# Nanobody variants against a bacterial winged helix-turn-helix protein

A glutamate on a helix sat at the centre of the site on the target, a bacterial winged helix-turn-helix domain-containing protein. The binder was a nanobody (VHH), and both chains are numbered sequentially.

Target sequence: MINAIGETAGKVWHFLDEAGEANLNQIKKGVEADPNLILQAIGWLAREDKLVIEKKGRFVTYALKK

Starting nanobody: EVQLVESGGGLVQAGGSLRLFCAASGFTDGVIHDAWLRQAPGKRREWVALINLSGGANDADSVKDRFTISRDNAKNTVSLQMNSLKPEDTAIYFCARRDERYGRLWGQGTQVTVSS

Predicted complex (target, then binder):
């Protein structure tokens, strides 16, 4: 379980490193993992202070901190 | 040794179409995703499209509805179909792969030139 979250966090990190800024639907489309694991992985990355999270209109966007 | 080789570039008129290919060799079963990027003269390299192993794809807003990334896992190739080409699409196009074992790798690039 913890291993699955960590592995998924790595995939989310690699996706954002390649694509830049993305909303949740774009992350779900680009990352091969269960949607709940993707949300947990985003939380993991946020806890490690690795994300910029911004509200843009109705959507929340995610990007890696520089 | 692992390798990515782009092909299919060339000169095309505005409004035309072109299909790029990326042949991957020497990799095992650790692929995370493949991507196309491009670099126009005097500009930074920009991301164009990404596809994961299952075919889930994302593309940049600048090429949305005009370019389509796809993959053929049996042939270990990734393609970029480019429609409705504009002069501003002129660039060197690079195939990139992110792999668990080998990290992030690039091909040599293929030139696409769109004349008006």
């Amino acid at each position: 379980m913890i291993n699955a979250i960590g592995e998924t966090a790595g995939k989310v990190w690699h996706f954002l490193d390649e694509a830049g800024e993305a909303n949740l639907n774009q992350i779900k489309k680009g990352v091969e993992a269960d949607p709940n694991l993707i949300l947990q992985a985003i939380g993991w990355l946020a806890r490690e202070d690795k994300l910029v999270i911004e509200k843009k209109g109705r959507f929340v966007t995610y990007a890696l901190k520089k | 040794e692992v390798q990515l080789v782009e092909s299919g570039g060339g000169l095309v008129q505005a409004g035309g179409s072109l299909r790029l290919f990326c042949a991957a060799s020497g990799f095992t079963d650790g692929v995370i995703h493949d991507a196309w990027l491009r670099q126009a003269p005097g500009k930074r390299r920009e991301w164009v499209a990404l596809i994961n192993l299952s075919g889930g794809a994302n593309d940049a807003d600048s090429v949305k509805d005009r370019f389509t990334i796809s993959r053929d896992n049996a042939k270990n190739t990734v393609s970029l179909q480019m429609n409705s080409l504009k002069p501003e699409d002129t660039a060197i196009y690079f195939c990139a792969r992110r792999d668990e074992r080998y990290g992030r790798l690039w091909g040599q690039g293929t030139q696409v030139t769109v004349s008006s």

That glutamate, target E18, was surrounded by binder H33, A35, W47, L50, R98 and R104. Nearby, the binder's CDR2 lay across target F15, Q26, K29, G30 and the loop residue E32.

All structures and binding changes were computed, and none was checked by experiment. Each variant was built on and compared with the baseline, the best design up to that point.

## A57T+R98Y

A57T+R98Y was predicted to impair binding severely. Binder A57 (CDR2) had grazed target K29, while R98 (CDR3) had hydrogen-bonded to target H14 and formed salt bridges with D17 and E18. The variant could not be placed reliably, and this comparison did not separate the two mutations.

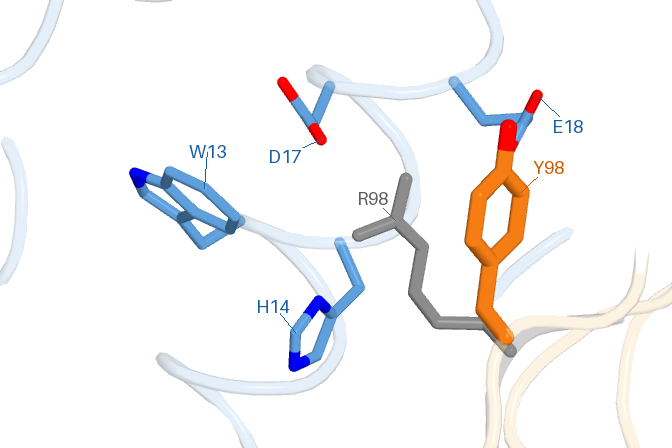
R98Y is overlaid on the earlier pose near target H14, D17 and E18, with the old side chain gray, the new one orange and target residues blue. Throughout, dashed lines are the polar contacts of just the one model drawn; a bond that most other predictions lack is treated as absent in the text.

## A57L

With A57L, the nanobody was much less likely to bind, by the model. Alanine's light contact with target K29 gave way to no dependable pose, suggesting that this part of CDR2 tolerated a larger side chain poorly.

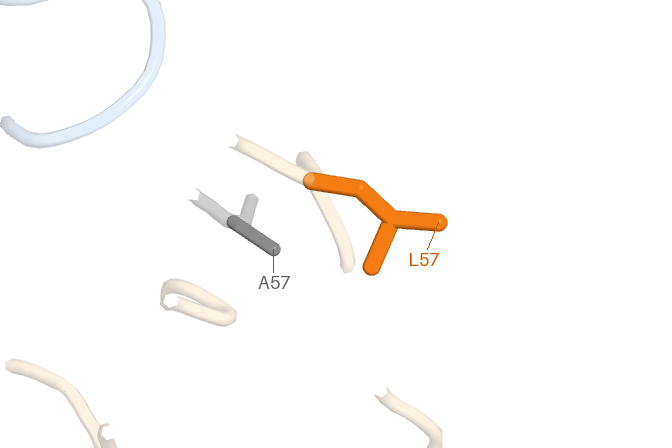
A57L is shown with no target residue close enough to be drawn.

## D29S+E100Y

D29S+E100Y was predicted to improve binding and became the baseline. Binder position 29 (CDR1) had no persistent target contact before or after. In CDR3, E100 had none either, whereas Y100 brushed target E7 and K11. Binder R98 also gained packing against target E18. The tyrosine was a plausible contributor, but the mutations were made together.

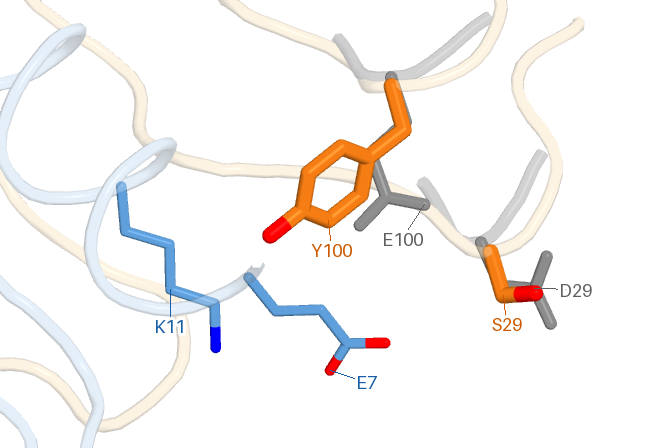
D29S+E100Y is shown with target E7 and K11.

## R98Y

On its own, R98Y caused a large predicted loss of binding. Arginine had packed against target H14, D17 and E18, hydrogen-bonding to the histidine and pairing with both acids. Tyrosine lacks the charge for those salt bridges, which probably explains why no convincing complex emerged.

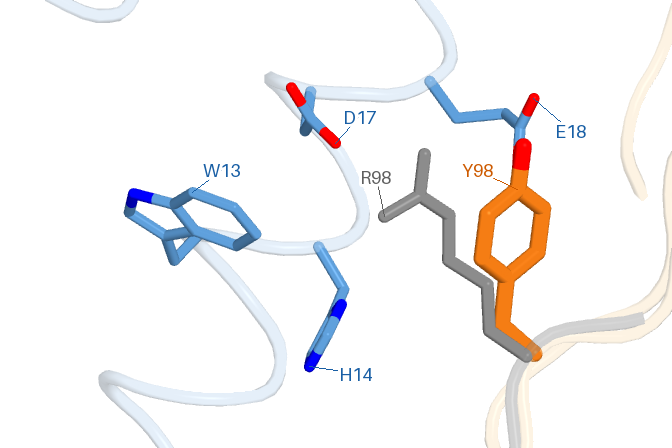
R98Y is overlaid on the earlier pose beside target W13, H14, D17 and E18.

## N52Y+N58S

The CDR2 pair N52Y+N58S made binding far less likely, by the model. Binder N52 had hydrogen-bonded to the backbone of target K29 and G30 and rested against E32. Binder N58 had packed on target F15 and Q26 and bonded to the Q26 backbone. Replacing both amides left no reliable pose, and either change could have been responsible.

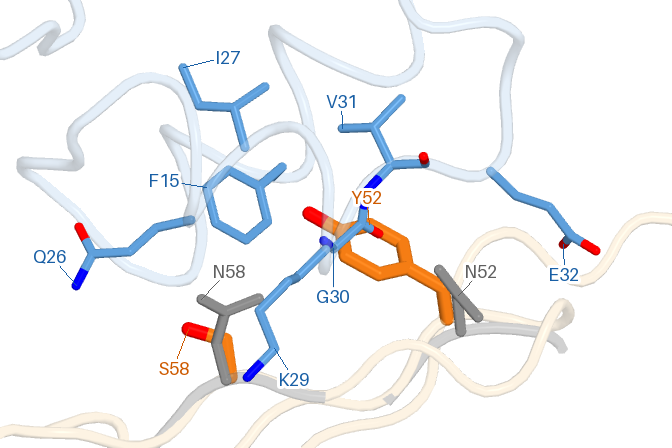
N52Y+N58S is overlaid on the earlier pose near target F15, Q26, K29, G30 and E32.

## H33N+G56R

Predicted binding fell sharply with H33N+G56R. Binder H33 (CDR1) had lain against target H14 and E18 and hydrogen-bonded to E18, while G56 (CDR2) had skimmed target K29. The model found no credible arrangement. Loss of the histidine ring and a bulky cation near the lysine were both possible causes.

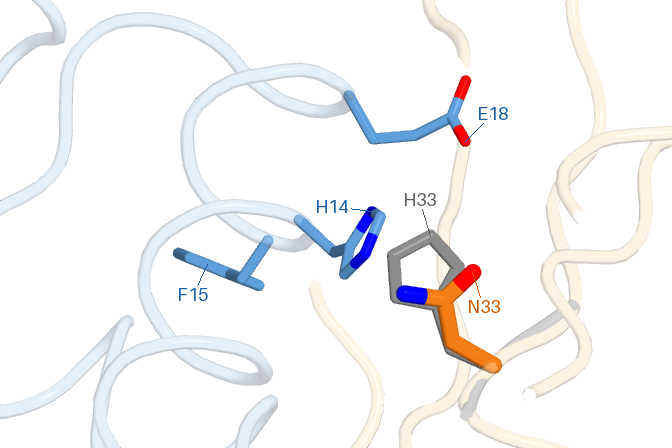
H33N is overlaid on the earlier pose beside target H14, F15 and E18.

## L53N

L53N, in CDR2, was predicted to impair binding. Leucine and asparagine each made only marginal contact with target E32, so the contacts did not explain the result.

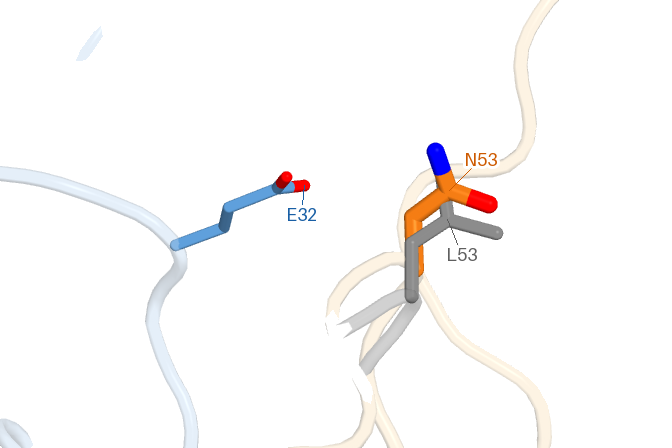
L53N is shown beside target E32.

## Y100K

The Y100K variant was less likely to bind, by the model. Lysine did not retain tyrosine's light contact with target E7 and K11, and binder R98 lost its packing on target E18. The ring may have suited this edge of the site better than a flexible, charged chain.

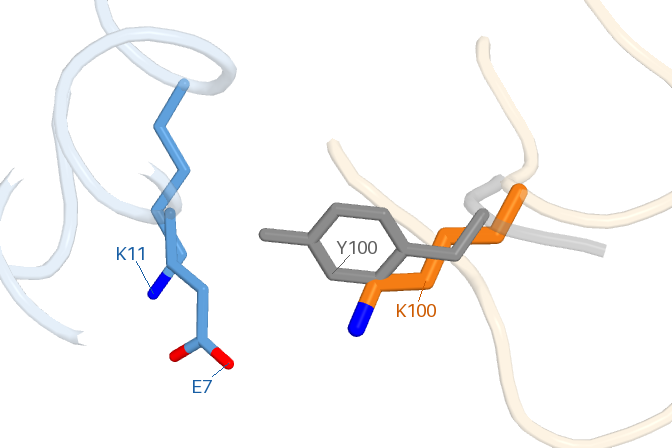
Y100K is shown with target E7 and K11.

## N58Y

N58Y improved predicted binding and was carried into the baseline. Asparagine had packed on target F15 and Q26 and bonded to the Q26 backbone. Tyrosine kept both packing partners, added target A19 and K29, and also hydrogen-bonded to Q26. Its broad ring and polar tip apparently suited this partly nonpolar patch, although binder N52 lost its bond to the target K29 backbone.

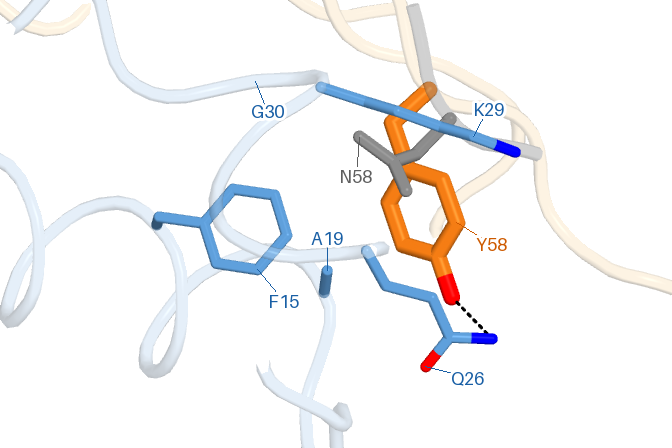
N58Y is shown among target F15, A19, Q26, K29 and G30.

## R104Y

R104Y was predicted to impair binding greatly. This CDR3 arginine had supplied a second salt bridge to target E18, and with neutral tyrosine the nanobody had no well-defined pose. Binder R98 alone seemed insufficient as a charged partner for the glutamate.

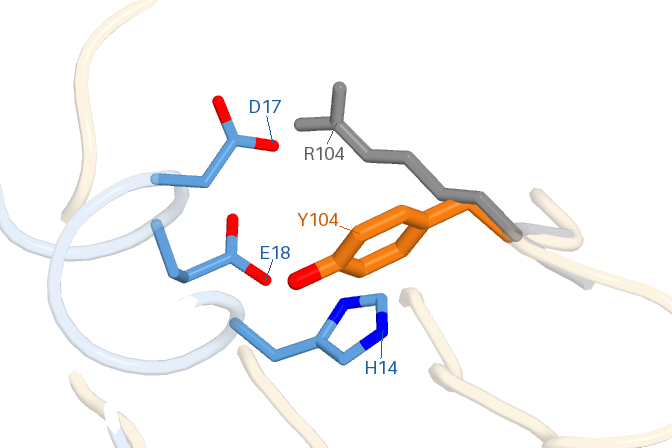
R104Y is overlaid on the earlier pose near target H14, D17 and E18.

## I32L

By the model, I32L in CDR1 made the nanobody less likely to bind. Isoleucine had packed on target H14, and leucine reached K11 as well. Binder Y58 gained packing on target A22 and a bond to the E21 backbone but lost K29, while binder R98 lost its packing on target E18. The interface appeared to shift, and the new contacts did not compensate.

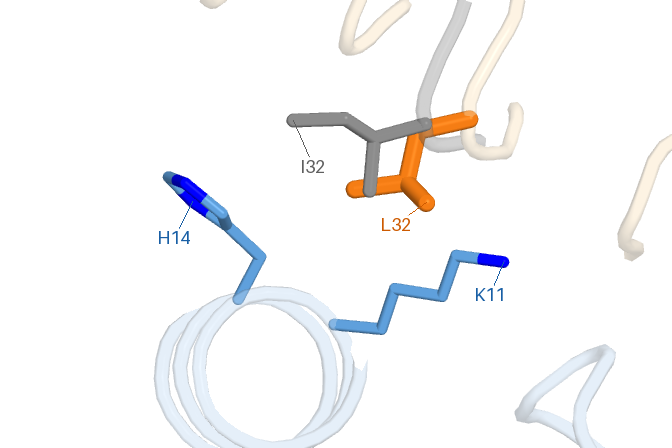
I32L is shown beside target K11 and H14.

## A57P

A large drop in predicted binding followed A57P. In the current baseline, binder A57 formed a main-chain hydrogen bond with the backbone of target K29. Proline merely grazed K29, and binder N52 lost its bond to the target G30 backbone. Proline restricts the chain and lacks an amide hydrogen, so it probably disrupted this close approach.

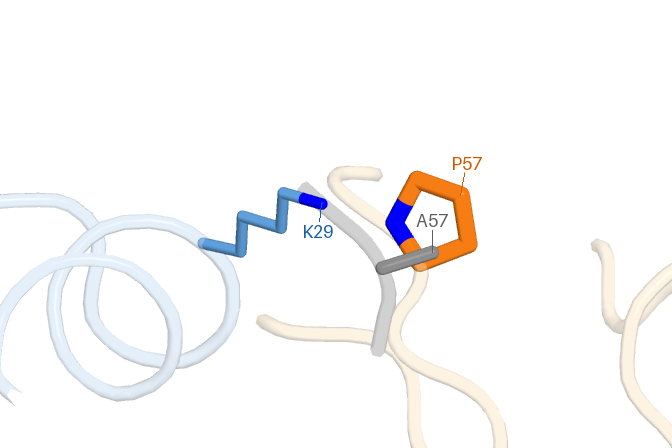
A57P is shown beside target K29.

## H33F+Y58M

H33F+Y58M left the nanobody much less likely to bind, by the model. Binder F33 kept target H14 and E18 and added F15, but could not hydrogen-bond to E18. Binder M58 kept packing on target F15 and Q26 but lost A19, K29 and the Q26 hydrogen bond. Binder Y100 gained packing on target K11. Losing two polar contacts may have outweighed the added packing, though neither mutation was isolated.

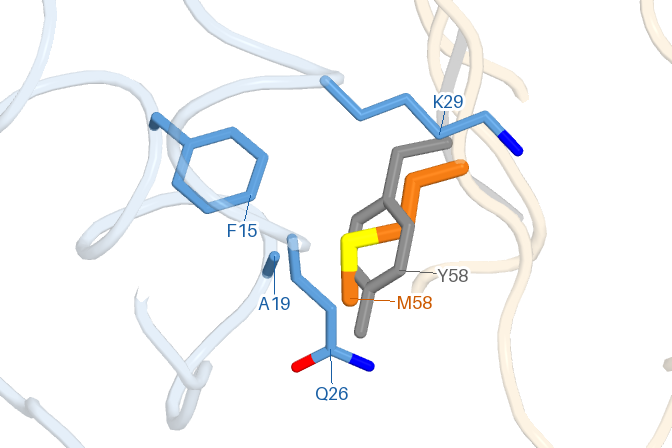
Y58M is shown with target F15, A19, Q26 and K29.

## L50Y+S54F

L50Y+S54F, both in CDR2, was predicted to impair binding heavily. Binder L50 had nestled against target F15, E18 and G30, and S54 against target E32. No trustworthy pose remained. Crowding by either aromatic ring was a plausible cause.

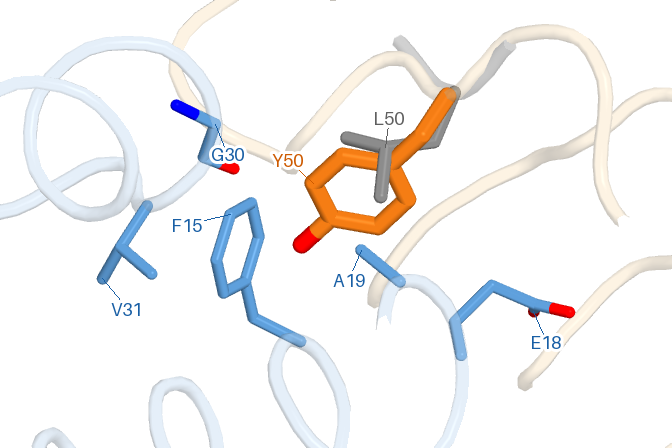
L50Y is overlaid on the earlier pose among target F15, E18, A19 and G30.

## G56R+A57T

The model rated G56R+A57T far less likely to bind. Binder G56 had lightly touched target K29, and A57 had bonded to its backbone. Enlarging both residues gave no reliable complex, consistent with limited room along this stretch of CDR2.

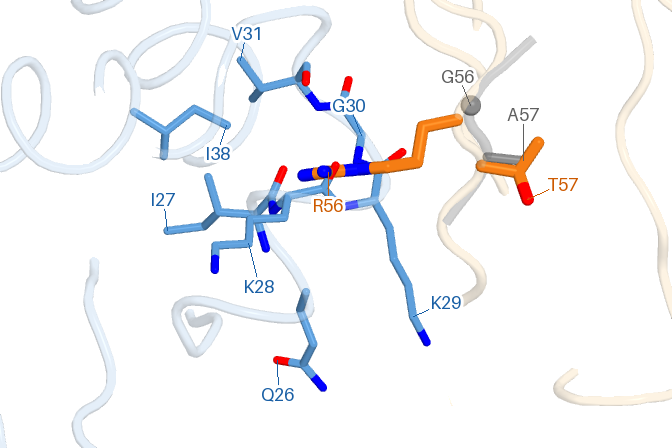
G56R+A57T is overlaid on the earlier pose near target Q26, K28, K29 and G30.

## A57T

A57T alone was predicted to impair binding. The nanobody kept a pose, but the backbone bond to target K29 gave way to a glancing contact. As with leucine and proline, a residue larger than alanine seemed to fit poorly. The loss was smaller than with G56R+A57T, implying that G56R had added to the damage.

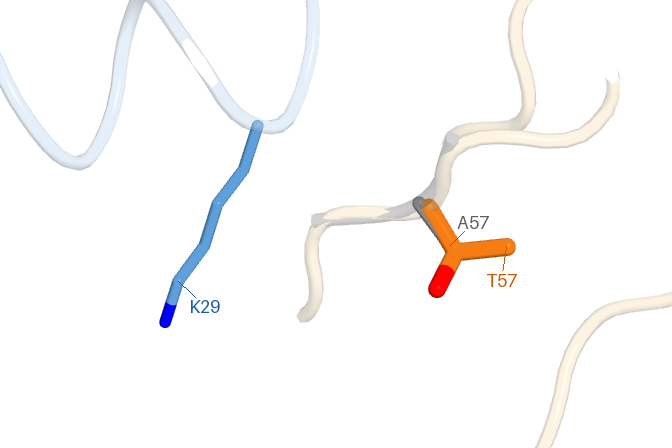
A57T is shown beside target K29.

## R98A

With R98A, binding was far less likely, by the model. Alanine could supply neither the salt bridges to target D17 and E18 nor the hydrogen bond to H14, and no stable placement was found. Since a small residue fared as poorly as tyrosine, bulk alone was unlikely to explain the losses here.

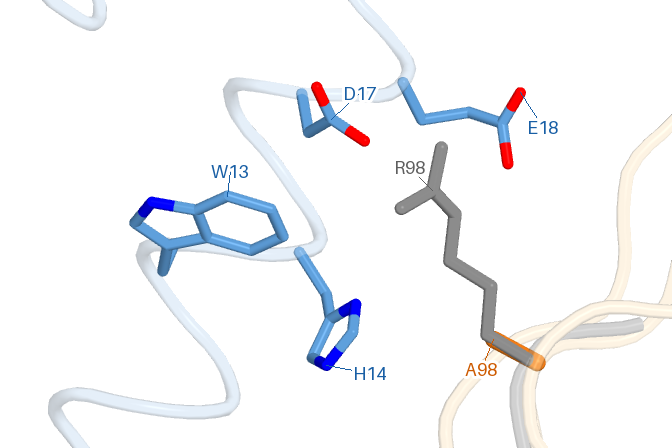
R98A is overlaid on the earlier pose near target H14, D17 and E18.

## R98W

R98W was predicted to weaken binding drastically. Tryptophan offers a large surface and a hydrogen-bond donor, yet it gave no dependable pose in place of arginine's contacts with target H14, D17 and E18. Every replacement here had removed the positive charge, the likeliest common cause.

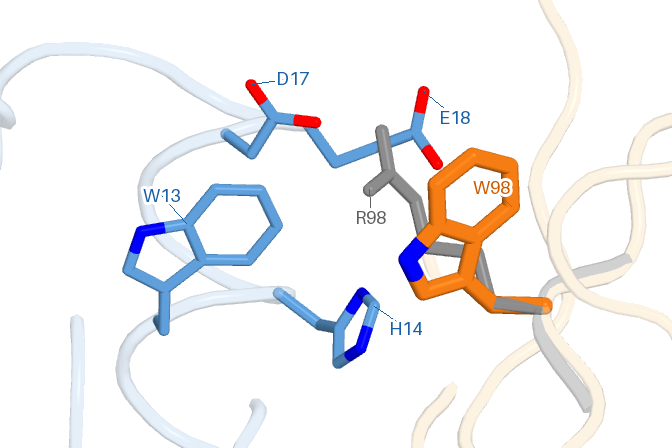
R98W is overlaid on the earlier pose beside target W13, H14, D17 and E18.

## Y100E

Restoring the starting glutamate through Y100E impaired predicted binding. The light contact with target E7 and K11 disappeared. Because binder S29 remained, this variant showed that tyrosine itself contributed in the model, although such slight contacts only partly explained why.

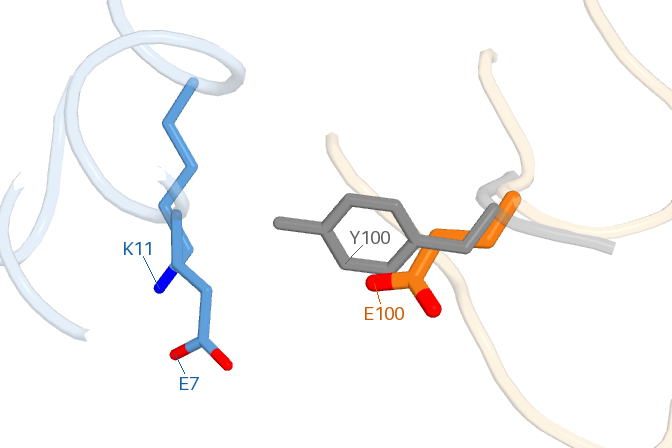
Y100E is shown with target E7 and K11.

## The resulting design

The best design carried D29S+N58Y+E100Y. It was more likely to bind than the starting nanobody, by the model, and its predicted interface was moderately confident.

Final nanobody: EVQLVESGGGLVQAGGSLRLFCAASGFTSGVIHDAWLRQAPGKRREWVALINLSGGAYDADSVKDRFTISRDNAKNTVSLQMNSLKPEDTAIYFCARRDYRYGRLWGQGTQVTVSS

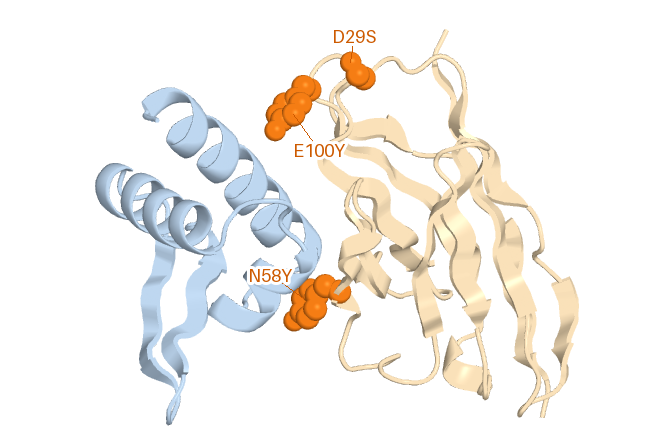
The whole final complex is shown with the target pale blue, the binder pale orange and side chains that differ from the start as orange spheres.

## What the predictions favored

The predictions favored arginine at binder positions 98 and 104, the first pairing with target D17 and E18 and the second with E18. Binder H33 added a hydrogen bond to E18, while A35, W47 and L50 packed around it. H33 and L50 were changed only in paired mutations, and A35 and W47 were untested, so their individual requirements remained uncertain.

In CDR2, the model preferred tyrosine at 58, covering target F15, A19, Q26 and K29 while hydrogen-bonding to Q26. It also preferred a small alanine at 57, whose backbone bonded to target K29, alongside binder N52 bonded to the target G30 backbone. Toward the edges, it favored tyrosine over either charged residue tried at binder position 100, isoleucine at 32 and leucine at 53.

The changes to avoid, by these predictions, were neutral replacements for either arginine, larger residues or proline at 57, and probably arginine at 56.